A tryptophan, offering a broad ring for packing and an NH for hydrogen bonding, is the most distinctive kind of residue at this site, where it appears twice. The target is an SMI1/KNR4 family protein from Cytophagales, and the binder is a 93-residue minibinder. Every structure and outcome here is a prediction, and nothing has been measured.

Target sequence: MRAPLEPEVTALFLKITETGDLEPEDEICKRVLSIHDHWLSEEEARFMLSFSTLRSWPDYRHYLKEEDKFVVLFSALFQEGDIFYFEHSDDTVVPLESWQQLVARTTTGLREKQHFLFYVRRFRLLLVSAYDLNVAVYFLAPQHQAAFADRAQKCRLHLL

Starting binder: SNKGLDFSEPGLRFSLTLFHLASTIESFGDPDDPDVKEALRLASQAIATKNDLKKSESIVKLLEEIREIIKSNPDFSEEFKNDVFELLDELLA

Co-folded model of the target and the binder:
Amino acid sequence: MRAPLEPEVTALFLKITETGDLEPEDEICKRVLSIHDHWLSEEEARFMLSFSTLRSWPDYRHYLKEEDKFVVLFSALFQEGDIFYFEHSDDTVVPLESWQQLVARTTTGLREKQHFLFYVRRFRLLLVSAYDLNVAVYFLAPQHQAAFADRAQKCRLHLL
Amino acid sequence: SNKGLDFSEPGLRFSLTLFHLASTIESFGDPDDPDVKEALRLASQAIATKNDLKKSESIVKLLEEIREIIKSNPDFSEEFKNDVFELLDELLA
Repeated sequence: MRAPLEPEVTALFLKITETGDLEPEDEICKRVLSIHDHWLSEEEARFMLSFSTLRSWPDYRHYLKEEDKFVVLFSALFQEGDIFYFEHSDDTVVPLESWQQLVARTTTGLREKQHFLFYVRRFRLLLVSAYDLNVAVYFLAPQHQAAFADRAQKCRLHLL
Repeated sequence: SNKGLDFSEPGLRFSLTLFHLASTIESFGDPDDPDVKEALRLASQAIATKNDLKKSESIVKLLEEIREIIKSNPDFSEEFKNDVFELLDELLA
């Protein structure tokens, strides 16, 4: 049986969905989870992998390899503890109940069809899909950044 | 806790390939084509069956039904058919 959701999480998700970010007045550290180990130049960013721009099977297969890094990381987090998601249809935050829900919401967000917003209880952090295979990470508890970064690195992802 | 998935590397890889099959059909198929809708339904059923403790023989039947639907539709491009067939071949190997 799952402990009740921390009451501040719903308010944070609503703020993100309304404004696209969290205000500086929150004591929250924001980082970006990326397939690249550095911030891309504008020229590099023009050639970013995006699901909507795939034109061939080799490009699609390459995209899937990169997308799967996120699915593997999030699957490990889900195995280790509770993940909650924001349900856009009714503005509620509910627990993920299955791996299928996790993968469907992850890929829908990474493919830029509908943003996912996840709360990962173990690390007290929020994951918010962004564009071009990036995920915004909001640390509600800054002491967990190094451990999360290590988990991401094992999946060949980088916390920028 | 058990979240209905084999988290071993081979089990996770198989489950991801099933998911990618559904994603390919959904992303590149005409959403109004009834064969696309049926192939998606069967792929979703295969995903659900896989996570219900590896009822592998029923999964093979579902995958072969998807293959026949995709193969039989003359309106599907050869590129779309080949994309789907590659994933099916991987799953059935």

Each design mutates the baseline, meaning the best binder so far.

## Design 1

Q: The starting binder has no reliable placement on the target, so its contacts are unknown. What does L16F+E86H, in helices 1 and 4, do?

A: Predicted binding is reduced. The placement stays uncertain, leaving no contacts to explain why.

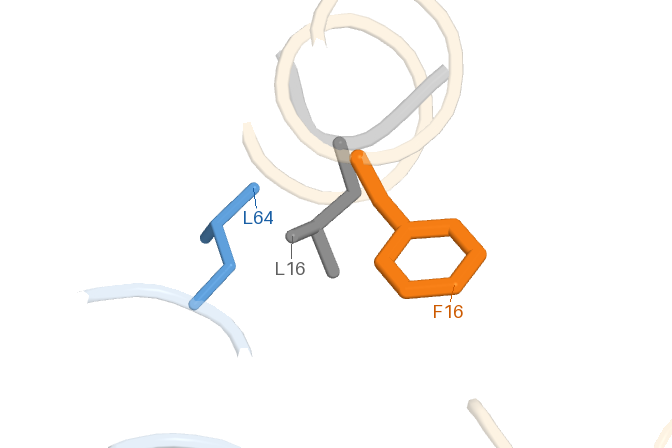
L16F near target Leu64, with the old binder overlaid on the new pose, the old side chain gray, the new one orange and the target blue. Throughout, dashed lines are the polar contacts of just the one model drawn; some don't hold up in repeat predictions, and the text doesn't count them.

## Design 2

Q: How does K3H+E86L fare, replacing charged residues in a loop and helix 4?

A: It scores below the baseline, again without a trustworthy pose.

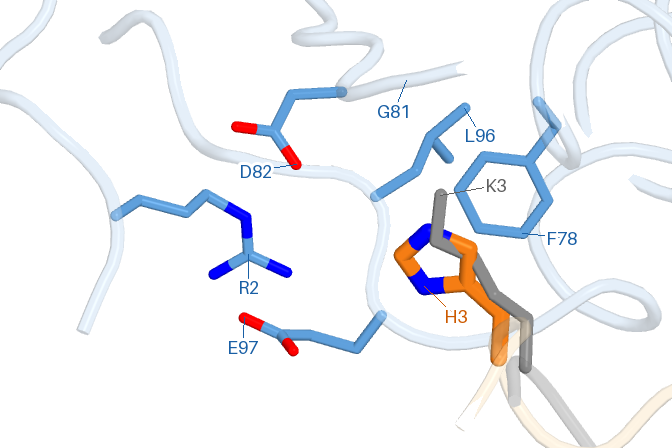
K3H near target Phe78, Gly81 and Asp82.

## Design 3

Q: What if S23Y+F28W adds aromatic bulk to helix 1?

A: Predicted binding is reduced, and where the new rings lie is uncertain.

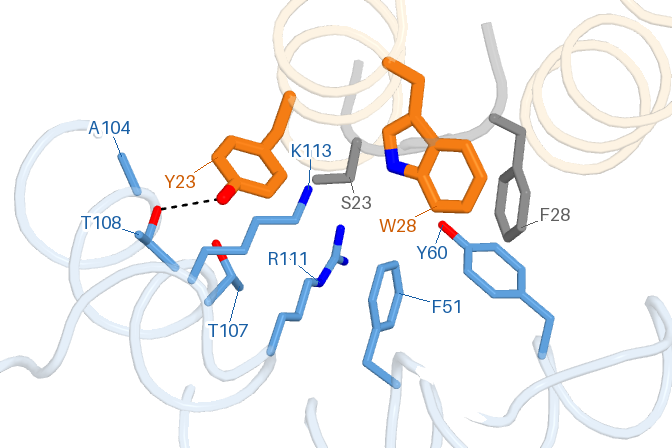
S23Y+F28W near target Phe51, Tyr60 and Arg111.

## Design 4

Q: K3F+F28V adds a ring to a loop and removes one from helix 1. What follows?

A: The design scores below the baseline and has no settled placement.

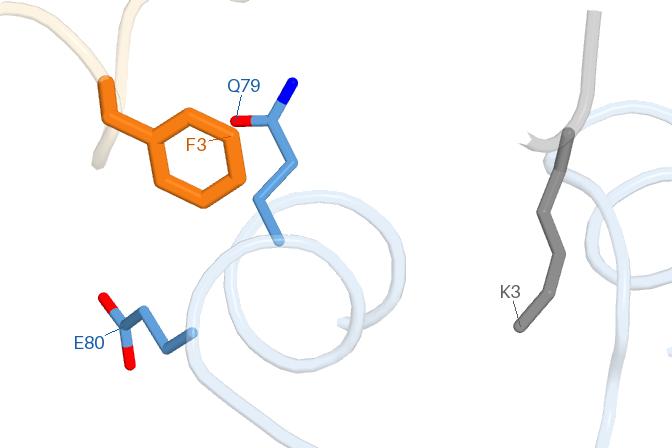
K3F near target Gln79 and Glu80, with the old binder overlaid.

## Design 5

Q: What comes of S27H+N51D, which enlarges a helix 1 residue and makes a loop residue acidic?

A: Predicted binding is greatly improved, and this becomes the baseline. In a pose that is now credible, binder His27 rests against target Phe51 and Tyr60 and hydrogen bonds to the backbone of target Leu54. Binder Asp51 makes no consistent contact, so the histidine is the likelier cause, though neither mutation is tested alone.

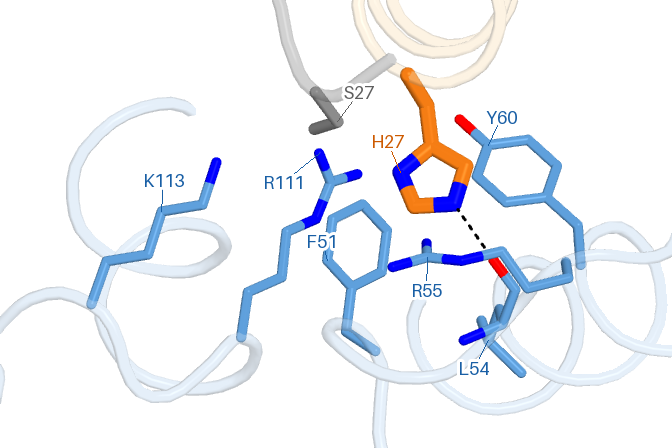
S27H near target Phe51, Leu54 and Tyr60.

## Design 6

Q: Binder Asp83, in helix 4, lies against target Trp57. What does D83Q do?

A: It scores far above the baseline and is kept. Gln83 still meets the ring, while binder Thr24 and Glu86 gain hydrogen bonds to target Tyr60 and Trp57, respectively. A longer, neutral side chain probably suits the tryptophan better than a carboxylate, which is costly to shield from water.

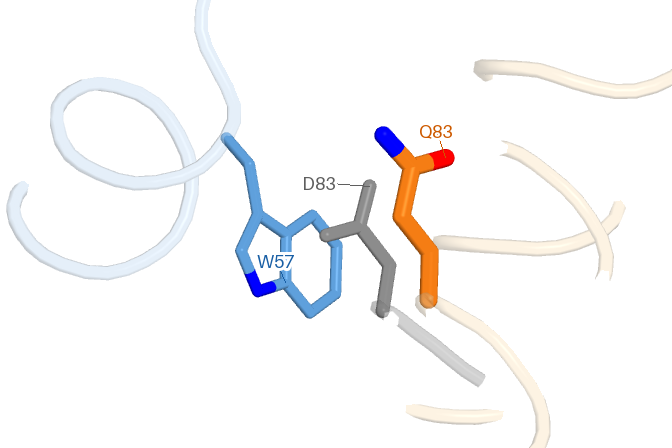
D83Q beside target Trp57.

## Design 7

Q: Binder Asp52, in a loop, has no lasting contact, and Leu87, in helix 4, touches target Trp57. How does D52P+L87V fare?

A: Predicted binding is improved, and both mutations carry forward. Pro52 packs against target Trp99, Val87 stays on Trp57, and binder Asn2 gains a hydrogen bond to target Gln100. Proline may stiffen the loop while supplying a nonpolar face, but its share cannot be separated from valine's.

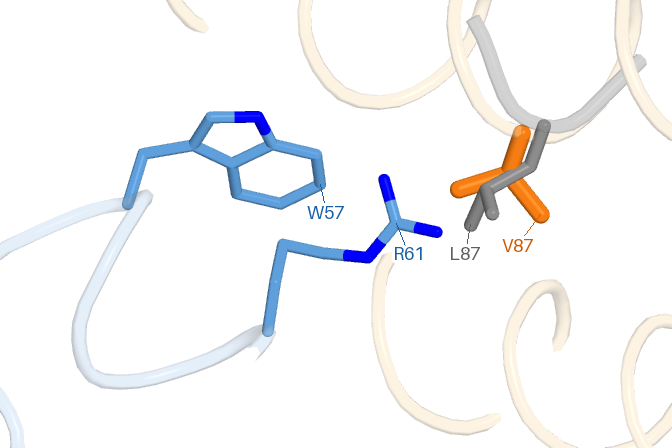
L87V near target Trp57 and Arg61.

## Design 8

Q: Binder Glu26, in helix 1, grazes target Lys113, and Pro52 sits on target Trp99. What happens with E26W+P52S?

A: Predicted binding is sharply reduced. The pose shifts, and Trp26 reaches target Val103 and Ala104, but binder Ser52 and Asn2 are no longer held against Trp99. The bulky ring, the missing proline or both may be responsible.

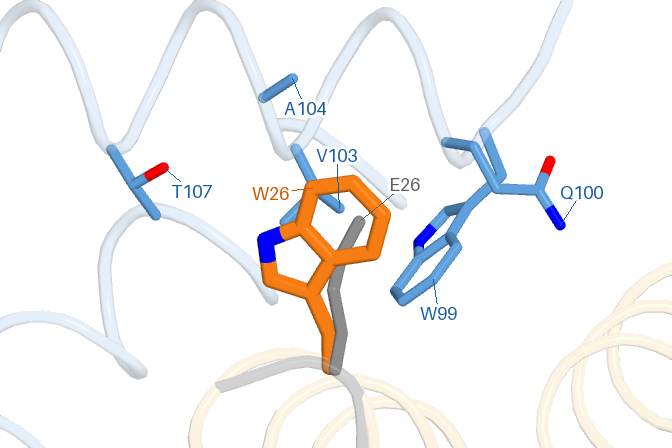
E26W near target Val103 and Ala104, with the old binder overlaid.

## Design 9

Q: In the binder's opening loop, Lys3 hydrogen bonds to the backbone of target Phe78 and Gly81, and Phe7 contacts target Gln79 and Trp99. What does K3M+F7E do?

A: It scores below the baseline. Met3 finds no stable partner, and Glu7 forms a salt bridge with target Arg156, apparently a poor trade for the loop's former hydrogen bonds and packing.

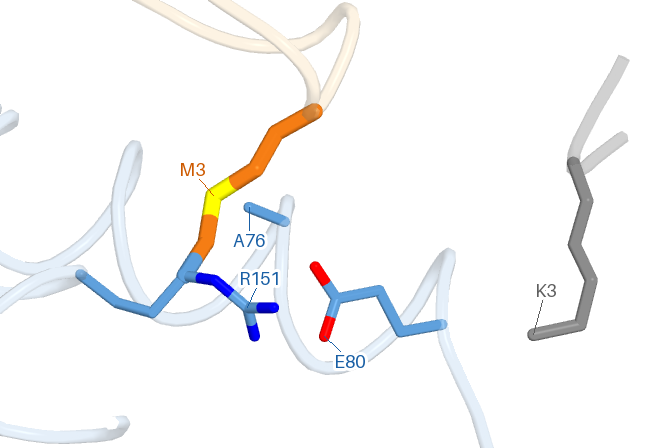
K3M near target Ala76, Glu80 and Arg151, with the old binder overlaid.

## Design 10

Q: Binder Leu16 touches target Asp68 and Val71, while Glu90, in helix 4, pairs with target Arg61. How does L16F+E90D compare?

A: Predicted binding is reduced. Phe16 also reaches target Val72 and Trp99, and Asp90 keeps the salt bridge, but binder Asn2 and Lys3 lose hydrogen bonds to the target backbone. The larger ring or shorter acid may strain the fit.

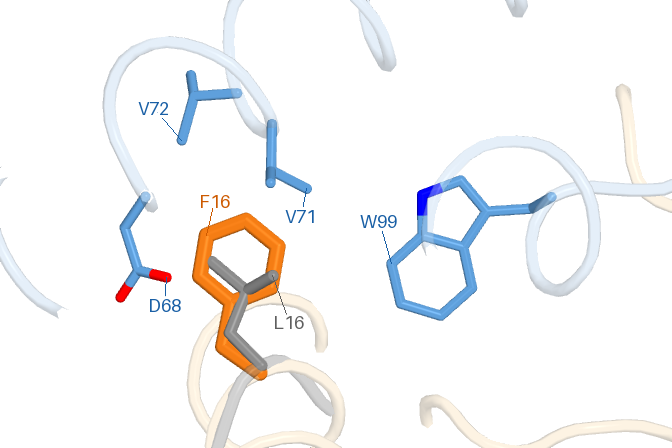
L16F near target Asp68, Val71, Val72 and Trp99.

## Design 11

Q: Binder His20, in helix 1, leans on target Leu64 and hydrogen bonds to target Asp68. What is the effect of H20I?

A: The design falls far below the baseline. Ile20 still touches Leu64 but cannot donate a side-chain hydrogen bond. As this is the only mutation, it suggests that Asp68 needs a polar partner here.

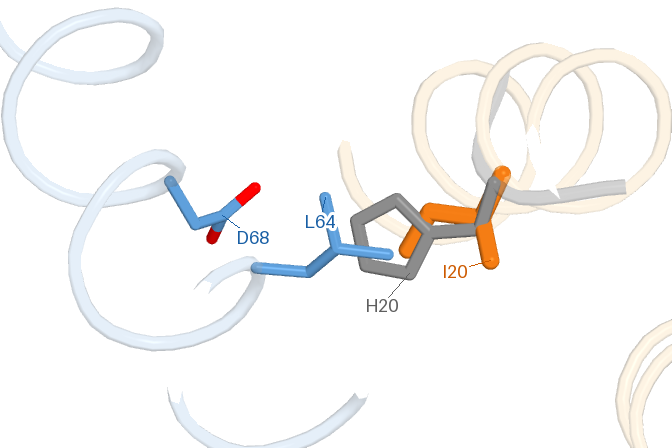
H20I beside target Leu64 and Asp68.

## Design 12

Q: Binder Phe19, in helix 1, spans target Trp99, Gln100 and Val103, and Glu26 only brushes target Lys113. What does F19I+E26D bring?

A: Predicted binding is reduced. Asp26 forms a salt bridge with Lys113, but Ile19 misses Gln100 and binder Asn2 loses hydrogen bonds. A flat ring probably covers this patch better than a branched chain.

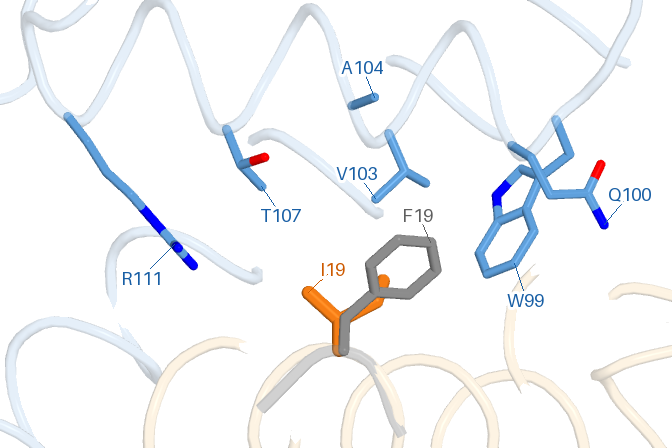
F19I near target Trp99, Gln100 and Val103.

## Design 13

Q: Binder Asn2 hydrogen bonds to target Gln100 and the Trp99 backbone, and Gln83 rests on target Trp57. What if N2D+Q83E turns both amides into acids?

A: The pair scores below the baseline. Asp2 loses the bond to Gln100. Glu83 gains a salt bridge with target Arg61, but binder Glu86 no longer hydrogen bonds to Trp57. Charge seems unwelcome at one or both positions.

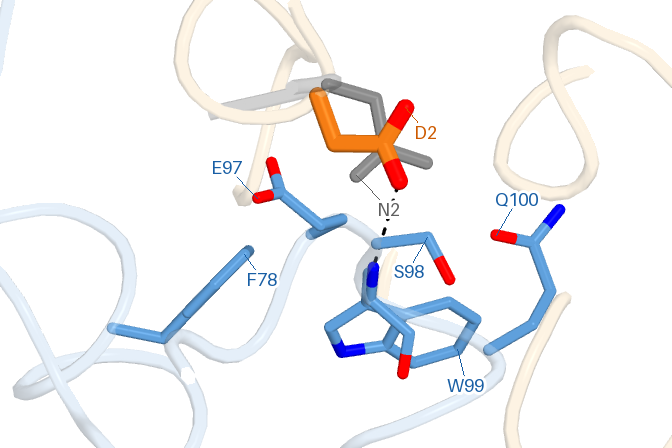
N2D near target Ser98, Trp99 and Gln100.

## Design 14

Q: Binder Thr24, in helix 1, packs against and hydrogen bonds to target Tyr60, and like Gln83 it touches target Trp57. How does T24M+Q83L fare?

A: Predicted binding is greatly reduced. Both new residues contact Trp57, but Met24 holds Tyr60 only through its backbone. Losing threonine's hydroxyl and compact fit is a plausible cause, though leucine may contribute.

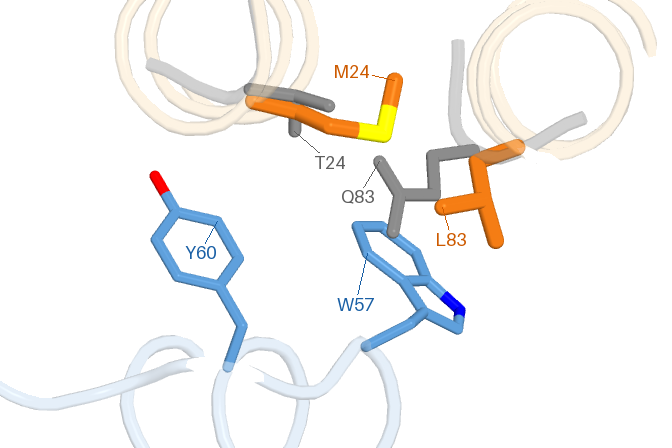
T24M+Q83L near target Trp57 and Tyr60.

## Design 15

Q: Binder Leu12, in helix 1, nestles against target Val72 and Trp99, and Gln83 against target Trp57. What does L12I+Q83E do?

A: It scores below the baseline. Ile12 only skims its neighbours. Glu83 again pairs with target Arg61 as binder Glu86 loses its bond to Trp57. Looser packing and the added charge could each matter.

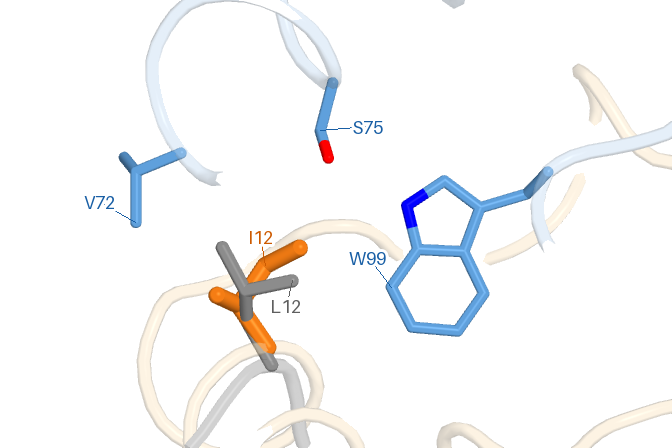
L12I near target Val72, Ser75 and Trp99.

## Design 16

Q: Binder Phe7 lies on target Gln79 and Trp99, and His27 on target Phe51 and Tyr60. What follows from F7R+H27M?

A: Predicted binding is reduced. Met27 keeps both aromatic neighbours, whereas Arg7 retains only Gln79, and binder Asn2 also leaves Trp99. This points to the opening loop without ruling out the methionine.

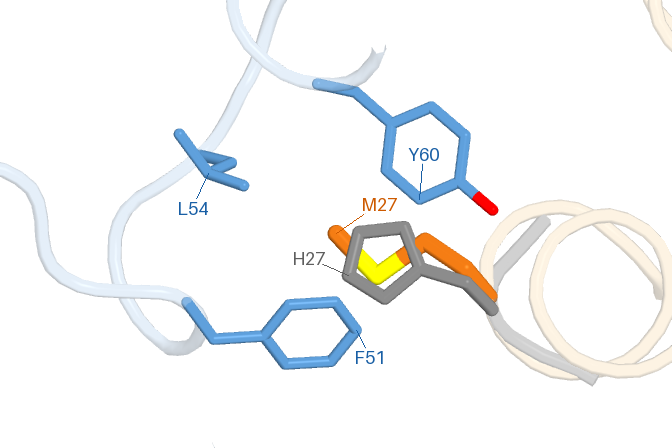
H27M near target Phe51, Leu54 and Tyr60.

## Design 17

Q: Binder Ser15, in helix 1, touches target Trp99, and the backbone of loop residue Thr49 hydrogen bonds to target Gln100. What does S15G+T49S do?

A: It scores above the baseline and replaces it. Gly15 hardly meets Trp99, and Ser49 keeps the backbone bond. Binder Phe7, Leu12 and Leu16 gain packing with target Phe78, Ser75 and Trp99, respectively. Trimming side chains may let the helix settle closer, though neither mutation can be credited alone.

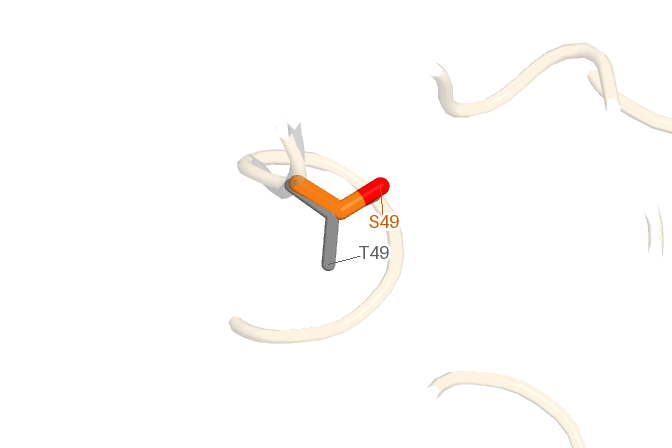
T49S, with no target residue near enough to draw.

## Design 18

Q: Binder Gln83 sits against target Trp57. What is the effect of Q83M?

A: Predicted binding is essentially unchanged, so the baseline keeps glutamine. Met83 lies on the same ring, suggesting that length and neutrality matter more here than the amide.

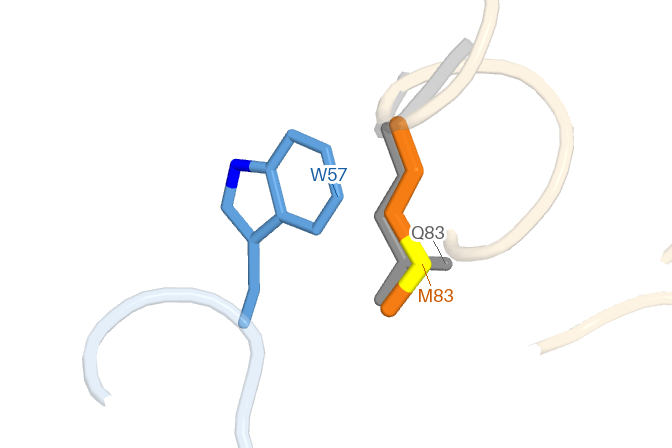
Q83M beside target Trp57.

## What the target favors

Design 17 is the best overall, carrying S15G+S27H+T49S+N51D+D52P+D83Q+L87V. Its predicted binding is greatly improved over the start, and its interface is modelled with confidence.

Final binder: SNKGLDFSEPGLRFGLTLFHLASTIEHFGDPDDPDVKEALRLASQAIASKDPLKKSESIVKLLEEIREIIKSNPDFSEEFKNQVFEVLDELLA

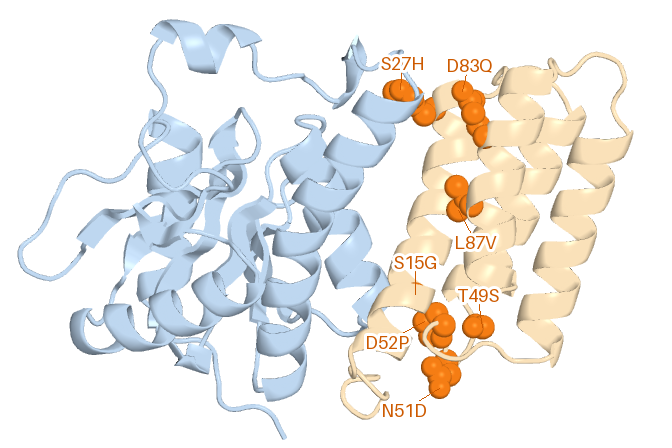
The final complex, with the target pale blue, the binder pale orange and side chains that differ from the start as orange spheres.

The predictions favor a binder that covers both tryptophans of the site. Target Trp99 is surrounded by nonpolar binder residues: Phe7, Leu12, Leu16, Phe19, Pro52 and Leu53. Small residues at binder positions 15 and 49 are favored as a pair. Nearby, binder Asn2 and Lys3 fasten the opening loop with hydrogen bonds to the target backbone.

Target Trp57 is best served by a long, uncharged side chain at binder position 83, either glutamine or methionine, alongside Val87. Binder Glu86 and Glu90 supply the acids for target Arg61. Along helix 1, the predictions favor side chains that both pack and hydrogen bond: His20 at target Leu64 and Asp68, Thr24 at target Tyr60, and His27 between target Phe51 and Tyr60.

The clearest things to avoid, each isolated by a single mutation, are aspartate at binder position 83 and a nonpolar replacement such as isoleucine for His20. Paired mutations also argue, less firmly, against charge at position 7, glutamate at 83, and more bulk at 16, 24 or 26. Several designs gain a salt bridge and still score lower, so the predictions favor preserving the existing packing and hydrogen bonds over adding a charge pair.